# Reading a Nanobody Interface on DNA Polymerase III Subunit Delta

The surface that the binder covers is a patchwork: short stretches of helix, the edge of some strands, and the loops that join them. Charged side chains of both signs sit beside greasy ones, so a good partner has to satisfy both. The surface belongs to DNA polymerase III subunit delta from Synergistota, a component of the bacterial DNA replication machinery; the chain used here may be only one domain of it.

Target sequence: MSVFSSVLNTEGISEQRDASWKDSSAWKRLLFLASRGAFPHSCAVVIDENLHMHAALGIVRVLLCVNGSGDDDCRVCSAWSGERHPDLVYCGAPSKPPSIDECREIIDAMAYRPVVSSKRVAVVFSADRMMLPAANSLLKLAEEPPEYVHMLFLLTDEKLFLPTLRSRSWSVSLPVPRSGESMPPPQTEEEWIRWIEKNAKSEVDELIVLFAPWISYEVERGAYDKAAALERIRLLIQTKRLSRTMVLDLIVLALKEGIVFEHSFGDLW

The binder is a nanobody, a single antibody domain that reaches its target mainly through three loops, CDR1, CDR2 and CDR3.

Starting nanobody: QVQLVESGGGLVQAGGSLRLSCAASGSEFSLDTFGWYRQAPGKQRELVAAITANGITNYADSVKGRFTLSRDNAKNTVYLQMNSLKPEDTAVYYCNVNGWRTYWGQGTQVTVSS

Modelled complex:
């Protein structure tokens, strides 16, 4: 936390679009504001749908923490139970935009003071896909929140977010390829080395979001063997419990080394 | 779907004791934070006590030392032991659970006579 003030000066720094959204100046700025008690009451984060939970939890852990670290022995951090916290309320679920009834429940929940921390956070998933009545129900809370309330909207496409909510929210786009975009994997030995180092601690969920853009790129250039290998790795992740090291190795084998996986995945294990 | 059923309320003399129970169904009880809130006539509902999944408790200043909150994960039940009751403790007491979503019970009346 001590270095955030000097690191978050992003003027003049070109932001690259890559897989490591946690290294972005935009992400670091969000965490800095959360750590300093300066986080906006309404914040909209634009990121790939598969990363909505990761981004939300990363912000909320820091925002609620007494010390701004998000992962220490303070009373607030000790109250986490998996992805649940007494001062965190979810609206909708990943890939499931909230109903108007769920939005009304959030409004009711935010009327009560926090239980263990100084803040209460509502995380609104897929807020860009809410039906108009649901989105409209949140307008008053966004306009006149209790002083302890923060709303965090997770969006895939900001253009679909209700304009009146957007005008009351501080919007931040995180640099991750969206679903449907085409993006090349590392192309040189040097690029692979940097990519592996940058992603050495990336979670499987963070790595898997790269597969669709990479598959699109390989298909566009006619490299169907590589596209098929990525699809097989994606299937293996879905049906088996793989460590991040295993996933990284499989990615490198398929894309850098060009190894074709022709065996049934069940036979390899 | 979570359902909460409070019990144990009633009329008691000042200085007396009551034990409130909140039985939960349809939740991942071991993962959820439970709380007791109360609402006196003409007042806003306020937090009385909460207990996290990990057993961390938080008490309102007005009840510290007099009220004890505990949970029994095997029975999916939380208990609020209320000792040294005062007329100011008179209210409807509501159990609440914070899991993925927030759920409330229907409330139980506690009346403390002087």
């Amino acid at each position: 936390m001590s270095v955030f003030s000097s690191v978050l000066n992003t003027e003049g720094i070109s932001e690259q679009r890559d897989a490591s959204w946690k290294d972005s100046s935009a992400w670091k700025r969000l965490l800095f504001l959360a750590s300093r008690g300066a986080f906006p009451h309404s914040c909209a984060v634009v990121i790939d749908e598969n990363l909505h939970m990761h981004a939300a939890l990363g912000i909320v852990r820091v925002l609620l923490c007494v010390n701004g670290s998000g992962d220490d022995d303070c009373r607030v951090c000790s109250a986490w139970s998996g992805e649940r916290h007494p001062d965190l309320v979810y609206c909708g679920a990943p890939s499931k935009p909230p109903s108007i009834d769920e939005c009304r429940e959030i409004i009711d929940a935010m009327a009560y003071r926090p239980v263990v921390s100084s803040k209460r956070v509502a995380v609104v998933f897929s807020a860009d896909r809410m039906m108009l009545p649901a989105a409209n129900s949140l307008l008053k809370l966004a306009e006149e929140p209790p002083e302890y309330v923060h709303m965090l909207f997770l969006l895939t496409d900001e253009k679909l977010f209700l304009p009146t909510l957007r005008s009351r929210s501080w919007s931040v786009s995180l640099p991750v390829p969206r679903s449907g975009e085409s993006m090349p994997p590392p192309q040189t030995e040097e690029e692979w080395i940097r990519w592996i180092e940058k992603n050495a601690k990336s979670e499987v969920d963070e790595l898997i979001v790269l597969f669709a853009p990479w598959i699109s790129y390989e298909v566009e250039r006619g490299a169907y063997d590589k596209a098929a290998a990525l699809e097989r790795i994606r299937l293996l992740i879905q049906t088996k419990r793989l460590s991040r090291t295993m996933v990284l190795d499989l990615i490198v084998l398929a894309l850098k080394e060009g190894i074709v996986f022709e065996h049934s995945f069940g036979d390899l294990w | 779907q979570v359902q909460l059923v409070e019990s144990g309320g009633g009329l008691v003399q000042a200085g007396g004791s009551l034990r409130l129970s909140c039985a939960a169904s349809g939740s991942e009880f071991s993962l959820d934070t439970f709380g007791w809130y109360r609402q006196a006539p003409g007042k806003q509902r306020e937090l009385v006590a909460a207990i996290t999944a990990n057993g961390i408790t938080n008490y309102a200043d007005s009840v510290k030392g007099r009220f004890t909150l505990s949970r029994d994960n095997a029975k999916n039940t939380v208990y609020l032991q209320m000792n040294s009751l005062k007329p100011e403790d008179t209210a409807v007491y509501y159990c609440n659970v914070n899991g993925w979503r927030t759920y409330w019970g229907q409330g139980t009346q506690v009346t403390v006579s002087s």

Residues are numbered sequentially along each chain, not by an antibody scheme. On the target, Arg75, Ser78, Ala79, Glu102, Glu105 and Ala109 lie in helices, Leu88, Val89, Tyr90 and Arg120 in strands, and Trp80, Ser81, Glu83, Arg84, Pro86, Tyr112, Val115 and Val116 in loops. The positive charge of Arg84 and the negative charge of Glu105 are two landmarks worth remembering.

In the starting nanobody, Glu28 and Asp32 of CDR1 both form salt bridges with target Arg84, while Arg101 of CDR3 pairs with target Glu105. Three framework residues, Tyr37, Arg45 and Trp104, rest against target Tyr112.

Both the structures and the outcomes below are computer predictions, judged at the binding interface, and nothing here has been measured. Each design changes one or two residues of the best design so far, called the parent. After reading each replacement, pause and guess how it fares.

## T33Y/R101F

Two loops change here. In CDR1, Thr33 sits against target Pro86, and tyrosine takes its place. In CDR3, Arg101 holds its salt bridge with target Glu105, and phenylalanine replaces it.

This design is far less likely to bind, by the model, so the starting nanobody remains the parent. Neither new side chain settles into a position that can be read with confidence. A plausible factor is charge: phenylalanine cannot pair with Glu105. The larger tyrosine changed at the same time, however, so the loss cannot be assigned to either residue.

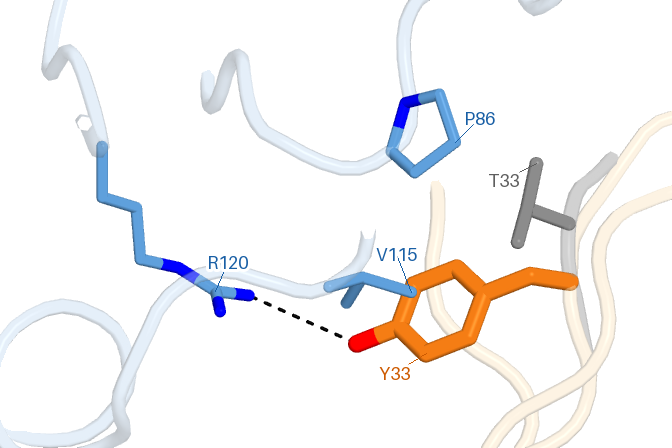
Close-up of T33Y, with the old side chain in gray, the new one in orange, and target residues Pro86, Val115 and Arg120 in blue. In every panel, a dashed line is a polar contact in that particular model; only those that persist from model to model count as bonds in the text.

## A53H/W100Y

Ala53, in CDR2, only grazes target Ser81; histidine replaces it. Trp100, in CDR3, is far busier. It lies against target Met53, Tyr90, Ala93, Pro94 and Phe125, its side chain hydrogen-bonds to the backbone of Gly92, and its backbone pairs with that of Tyr90. Tyrosine replaces it.

The modelled interaction gets stronger, and this design becomes the new parent. The His53 side chain now hydrogen-bonds to the backbone of target Ala79 and Trp80 and rests on Ala79 and Ser81. Tyr100 gives up the greasy contacts of tryptophan, but it hydrogen-bonds to Glu83, lies against Arg84 and Tyr90, and keeps the backbone pairing with Tyr90.

Elsewhere, Ala50 gains contact with Val115, while Ile56 leaves Ser78 and Asn98 loses a hydrogen bond to the backbone of Pro86. Both new side chains combine a ring with polar groups, which probably suits this mixed surface, though the pair was not separated.

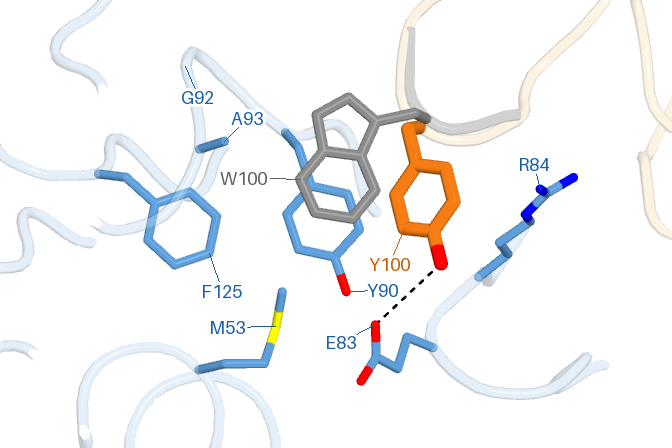
Close-up of W100Y, with target residues Met53, Glu83, Arg84, Tyr90, Gly92, Ala93 and Phe125.

## L31V/I56V

Both replacements trim a greasy side chain by a single carbon. Leu31, in CDR1, hydrogen-bonds through its backbone to target Ser81 and lays its side chain on Arg84. Ile56, in CDR2, now rests on target Arg75. Each becomes valine.

In silico, this design underperforms the parent by a wide margin, and the parent stays. Neither valine has a position that can be trusted. The contacts do not explain why such small trims should cost so much, and the two were made together.

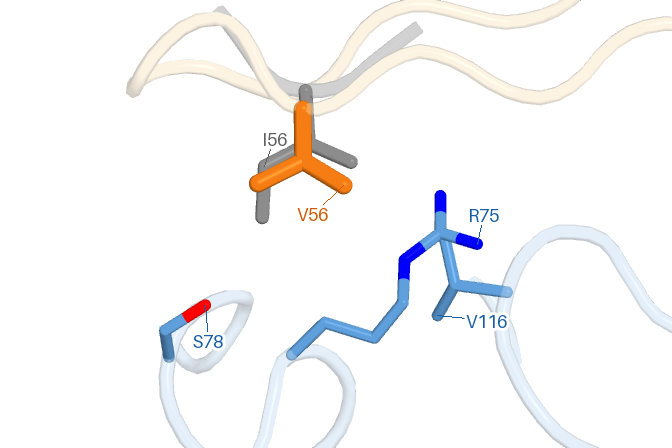
Close-up of I56V, with target residues Arg75, Ser78 and Val116.

## Y100R/R101L

Two neighbours in CDR3 change. Tyr100 hydrogen-bonds to target Glu83, lies on Arg84 and Tyr90, and pairs through its backbone with Tyr90. It becomes arginine. Arg101, with its salt bridge to target Glu105, becomes leucine.

The result is expected to be a much weaker binder, and the parent is kept. Arg100 makes only slight contact with Arg84 and Gly92, and Leu101 does little more than brush Tyr90 and Glu105. Binder Glu28 also loses its packing on Arg84. Charge offers a likely reason: the new arginine faces a target arginine, while leucine has no charge to offer Glu105.

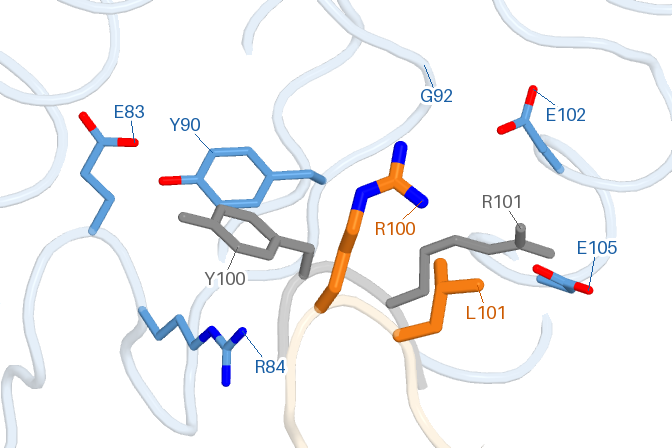
Close-up of Y100R/R101L, with target residues Glu83, Arg84, Tyr90, Gly92, Glu102 and Glu105.

## E28D/H53A

Glu28, in CDR1, both packs on target Arg84 and forms a salt bridge with it; aspartate keeps the charge on a shorter side chain. His53, in CDR2, hydrogen-bonds to the backbone of target Ala79 and Trp80 and covers Ala79 and Ser81. Here it returns to alanine.

By the model, this design is less likely to bind than the parent, which carries on. Asp28 holds no steady contact with the target, and Ala53 merely skims Ser81. The Leu31 backbone loses its hydrogen bond to Ser81, and Ala50 loses Val115, although Ile56 gains Ser78 and Ala79. Presumably both new side chains are too short to replace what was there, but their shares in the loss remain unknown.

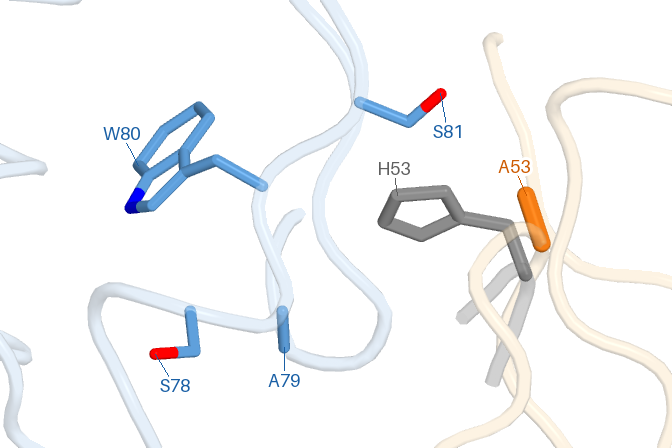
Close-up of H53A, with target residues Ser78, Ala79, Trp80 and Ser81.

## G99Y

This is a single replacement, so its effect can be read directly. Gly99, in CDR3, has no side chain beyond a hydrogen and only lightly meets target Arg84 and Leu88. Tyrosine adds a large aromatic ring.

The modelled interaction becomes much weaker, and the parent is unchanged. Tyr99 does pack on Arg84, but Glu28 loses its own packing there. A bulky ring probably crowds a spot that works when nearly empty, so a gained contact need not mean a better interface.

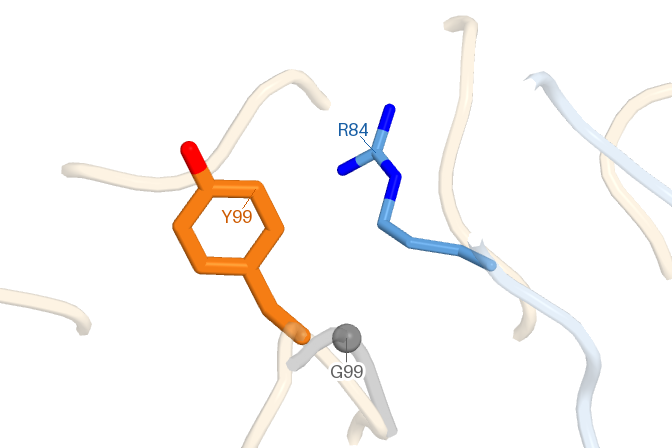
Close-up of G99Y, with target residue Arg84.

## Y100E/R101Y

The same CDR3 pair changes again. Tyr100, with its hydrogen bond to target Glu83 and its contacts with Arg84 and Tyr90, becomes glutamate. Arg101, the salt-bridge partner of target Glu105, becomes tyrosine.

This design falls far behind the parent in silico and is set aside. No dependable placement emerges for either new residue. Again charge may be the trouble, since a glutamate arrives near Glu83 while the positive partner of Glu105 disappears.

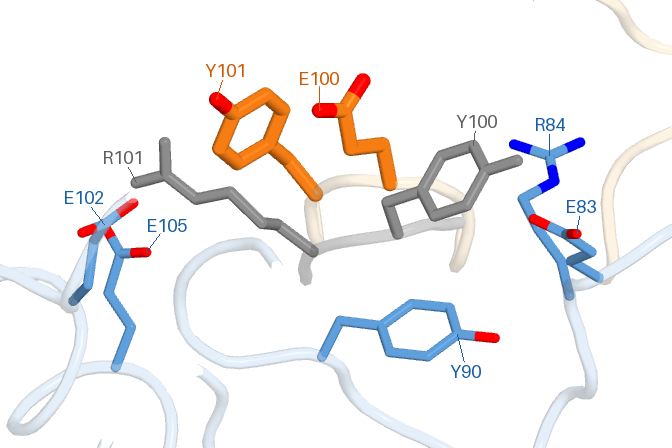
Close-up of Y100E/R101Y, with target residues Glu83, Arg84, Tyr90, Glu102 and Glu105.

## D32Y/T52L

Asp32, in CDR1, forms a salt bridge with target Arg84 and is replaced by tyrosine. Thr52, in CDR2, has only light contact with target Ala79, Pro86 and Val116 and is replaced by leucine.

A much weaker binder is expected, so the parent stands. The model gives no reliable position for Tyr32 or Leu52. Losing the negative charge opposite Arg84 is a reasonable suspect, though T52L could contribute too.

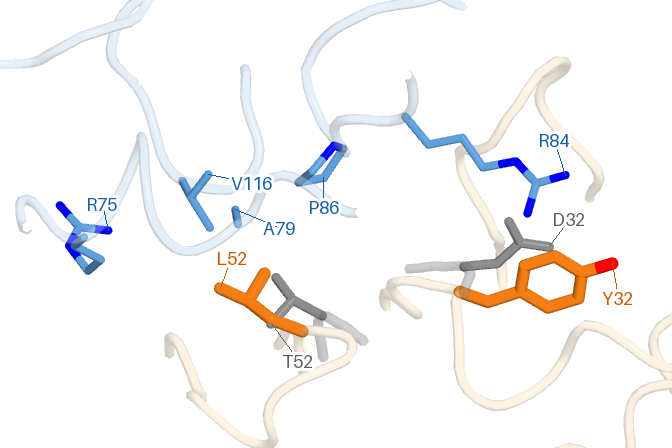
Close-up of T52L/D32Y, with target residues Arg75, Ala79, Arg84, Pro86 and Val116.

## H53W/Y100H

His53 holds the backbone of target Ala79 and Trp80 through its side chain and covers Ala79 and Ser81; tryptophan replaces it. Tyr100, which meets target Glu83, Arg84 and Tyr90, gives way to histidine.

The model rates this design far less likely to bind, and the parent is retained. Neither side chain can be placed with confidence. Tryptophan is much larger than histidine and may not fit beside Ala79 and Ser81, but the simultaneous change at 100 leaves the cause open.

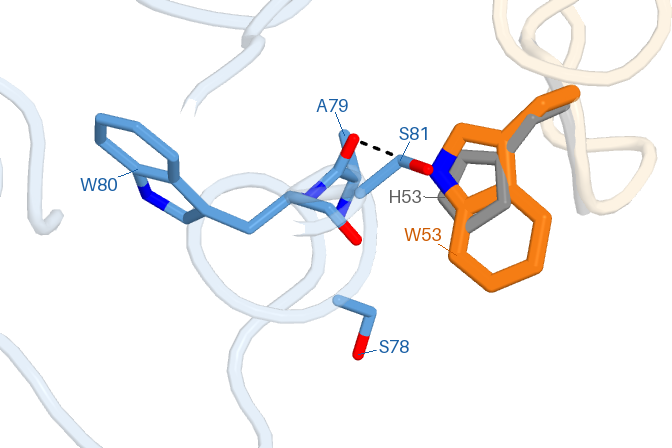
Close-up of H53W, with target residues Ser78, Ala79, Trp80 and Ser81.

## E28D/L31Y

Both replacements lie in CDR1 and concern the same target residue. Glu28 packs on Arg84 and forms a salt bridge with it; it becomes aspartate. Leu31 also lies on Arg84, with a backbone hydrogen bond to Ser81; it becomes tyrosine.

The modelled interaction weakens, and the parent keeps its place. Asp28 again finds no lasting contact, and Tyr31 just reaches Ser81 and Arg84. The shorter acid probably sits too far from Arg84, whereas the part played by tyrosine is unclear.

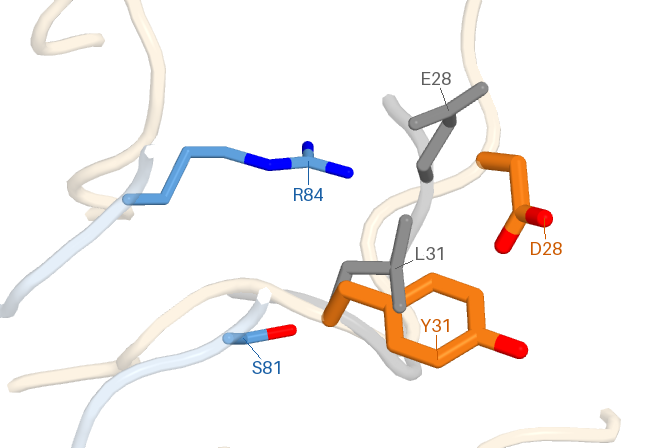
Close-up of L31Y/E28D, with target residues Ser81 and Arg84.

## N58I

Another single replacement, this time in CDR2. The Asn58 side chain hydrogen-bonds to the backbone of target Val115. Isoleucine is similar in size but cannot make that bond.

This design outperforms the parent in silico and takes over as the parent. Ile58 packs on target Val116, while Ala50 loses its packing on Val115. The likely reason is that a greasy side chain suits a neighbourhood of valines, enough to outweigh the lost hydrogen bond.

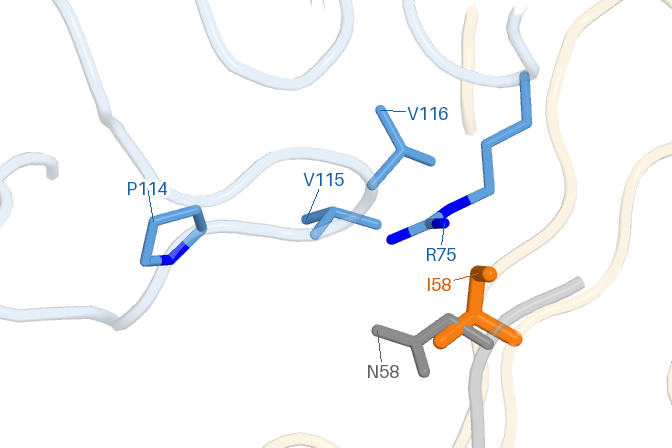
Close-up of N58I, with target residues Arg75, Pro114, Val115 and Val116.

## T33S/N98Y

Thr33, in CDR1, packs on target Pro86 and is trimmed to serine. Asn98, in CDR3, has only faint contact with target Pro86 and Arg120 and is replaced by the much larger tyrosine.

This pair is expected to be a stronger binder, and it becomes the new parent. Ser33 now scarcely meets Pro86, but Tyr98 packs on both Pro86 and Val115, and Tyr100 adds packing on Glu83. An aromatic ring probably suits the proline and valine here. The smaller serine may or may not help, as the two changes were never separated.

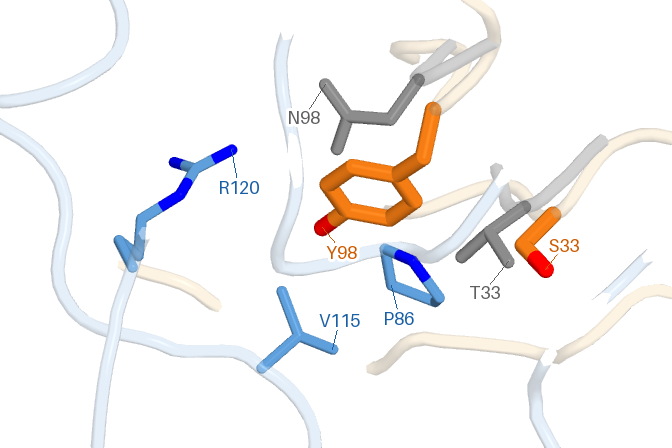
Close-up of N98Y/T33S, with target residues Pro86, Val115 and Arg120.

## D32T

Position 32 changes alone. Asp32 forms a salt bridge with target Arg84; threonine is polar but uncharged.

By the model, binding becomes less likely, and the parent remains. Thr32 has only marginal contact with Arg84, and the backbone of Thr57 loses its hydrogen bond to target Arg75. The missing negative charge is the simplest explanation.

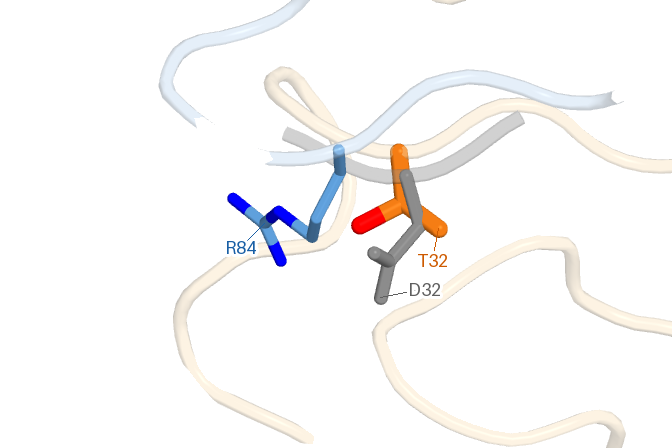
Close-up of D32T, with target residue Arg84.

## A50W/H53L

Both replacements are in CDR2. Ala50 lightly meets target Val115 and becomes tryptophan. His53 packs on target Ala79 and Ser81, and its side chain hydrogen-bonds to the backbone of Trp80; it becomes leucine.

The modelled interaction is much weaker, and the parent holds. Neither new side chain has a trustworthy position. Tryptophan is far bulkier than alanine, and leucine cannot hydrogen-bond through its side chain; either could plausibly matter.

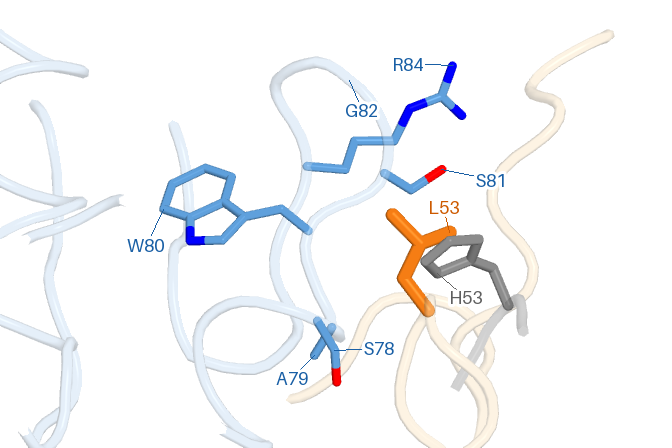
Close-up of H53L, with the variant laid onto the earlier design's pose and target residues Ser78, Ala79, Trp80, Ser81, Gly82 and Arg84.

## The design that stands

The best design overall is the parent left by T33S/N98Y. It carries T33S, A53H, N58I, N98Y and W100Y, and it is predicted to be a far stronger binder than the starting nanobody.

Final nanobody: QVQLVESGGGLVQAGGSLRLSCAASGSEFSLDSFGWYRQAPGKQRELVAAITHNGITIYADSVKGRFTLSRDNAKNTVYLQMNSLKPEDTAVYYCNVYGYRTYWGQGTQVTVSS

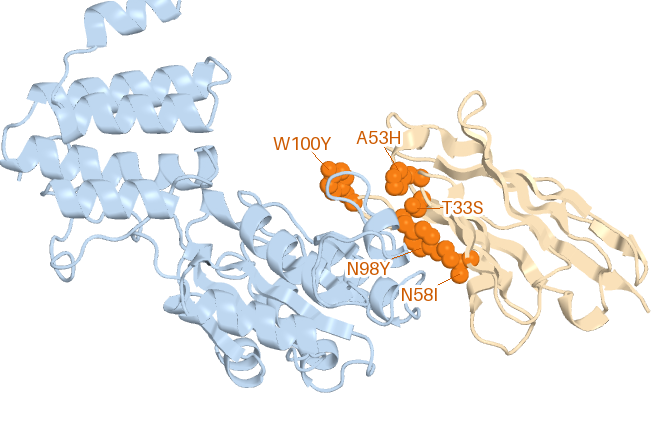
The whole final complex, with the target in pale blue, the binder in pale orange, and the side chains that differ from the start as orange spheres.

## What this target wants from a binder

The predictions favor matching charges first. Target Arg84 wants acids in CDR1: aspartate at 32, where threonine alone weakens the modelled interaction, and glutamate at 28, where the shorter aspartate appears only in weaker designs, always with a second change. Target Glu105 wants arginine at 101; phenylalanine, leucine and tyrosine all accompany large losses, though never alone.

Next come side chains that mix ring and polarity. Tyrosine at 100 serves Glu83, Arg84 and Tyr90, and histidine at 53 serves the stretch from Ala79 to Ser81. Their alternatives fare worse, but always in company. Around Pro86, Val115 and Val116, greasy or aromatic surface is favored: isoleucine at 58, supported by a single replacement, and tyrosine at 98, tested only alongside T33S.

Finally, bulk needs care. Glycine at 99 is clearly preferred to tyrosine. Keeping 33 and 50 small, and leaving Leu31, Thr52 and Ile56 alone, is the cautious reading of paired changes. The framework contacts with Tyr112 persist in the final design but were never varied, so their importance is untested.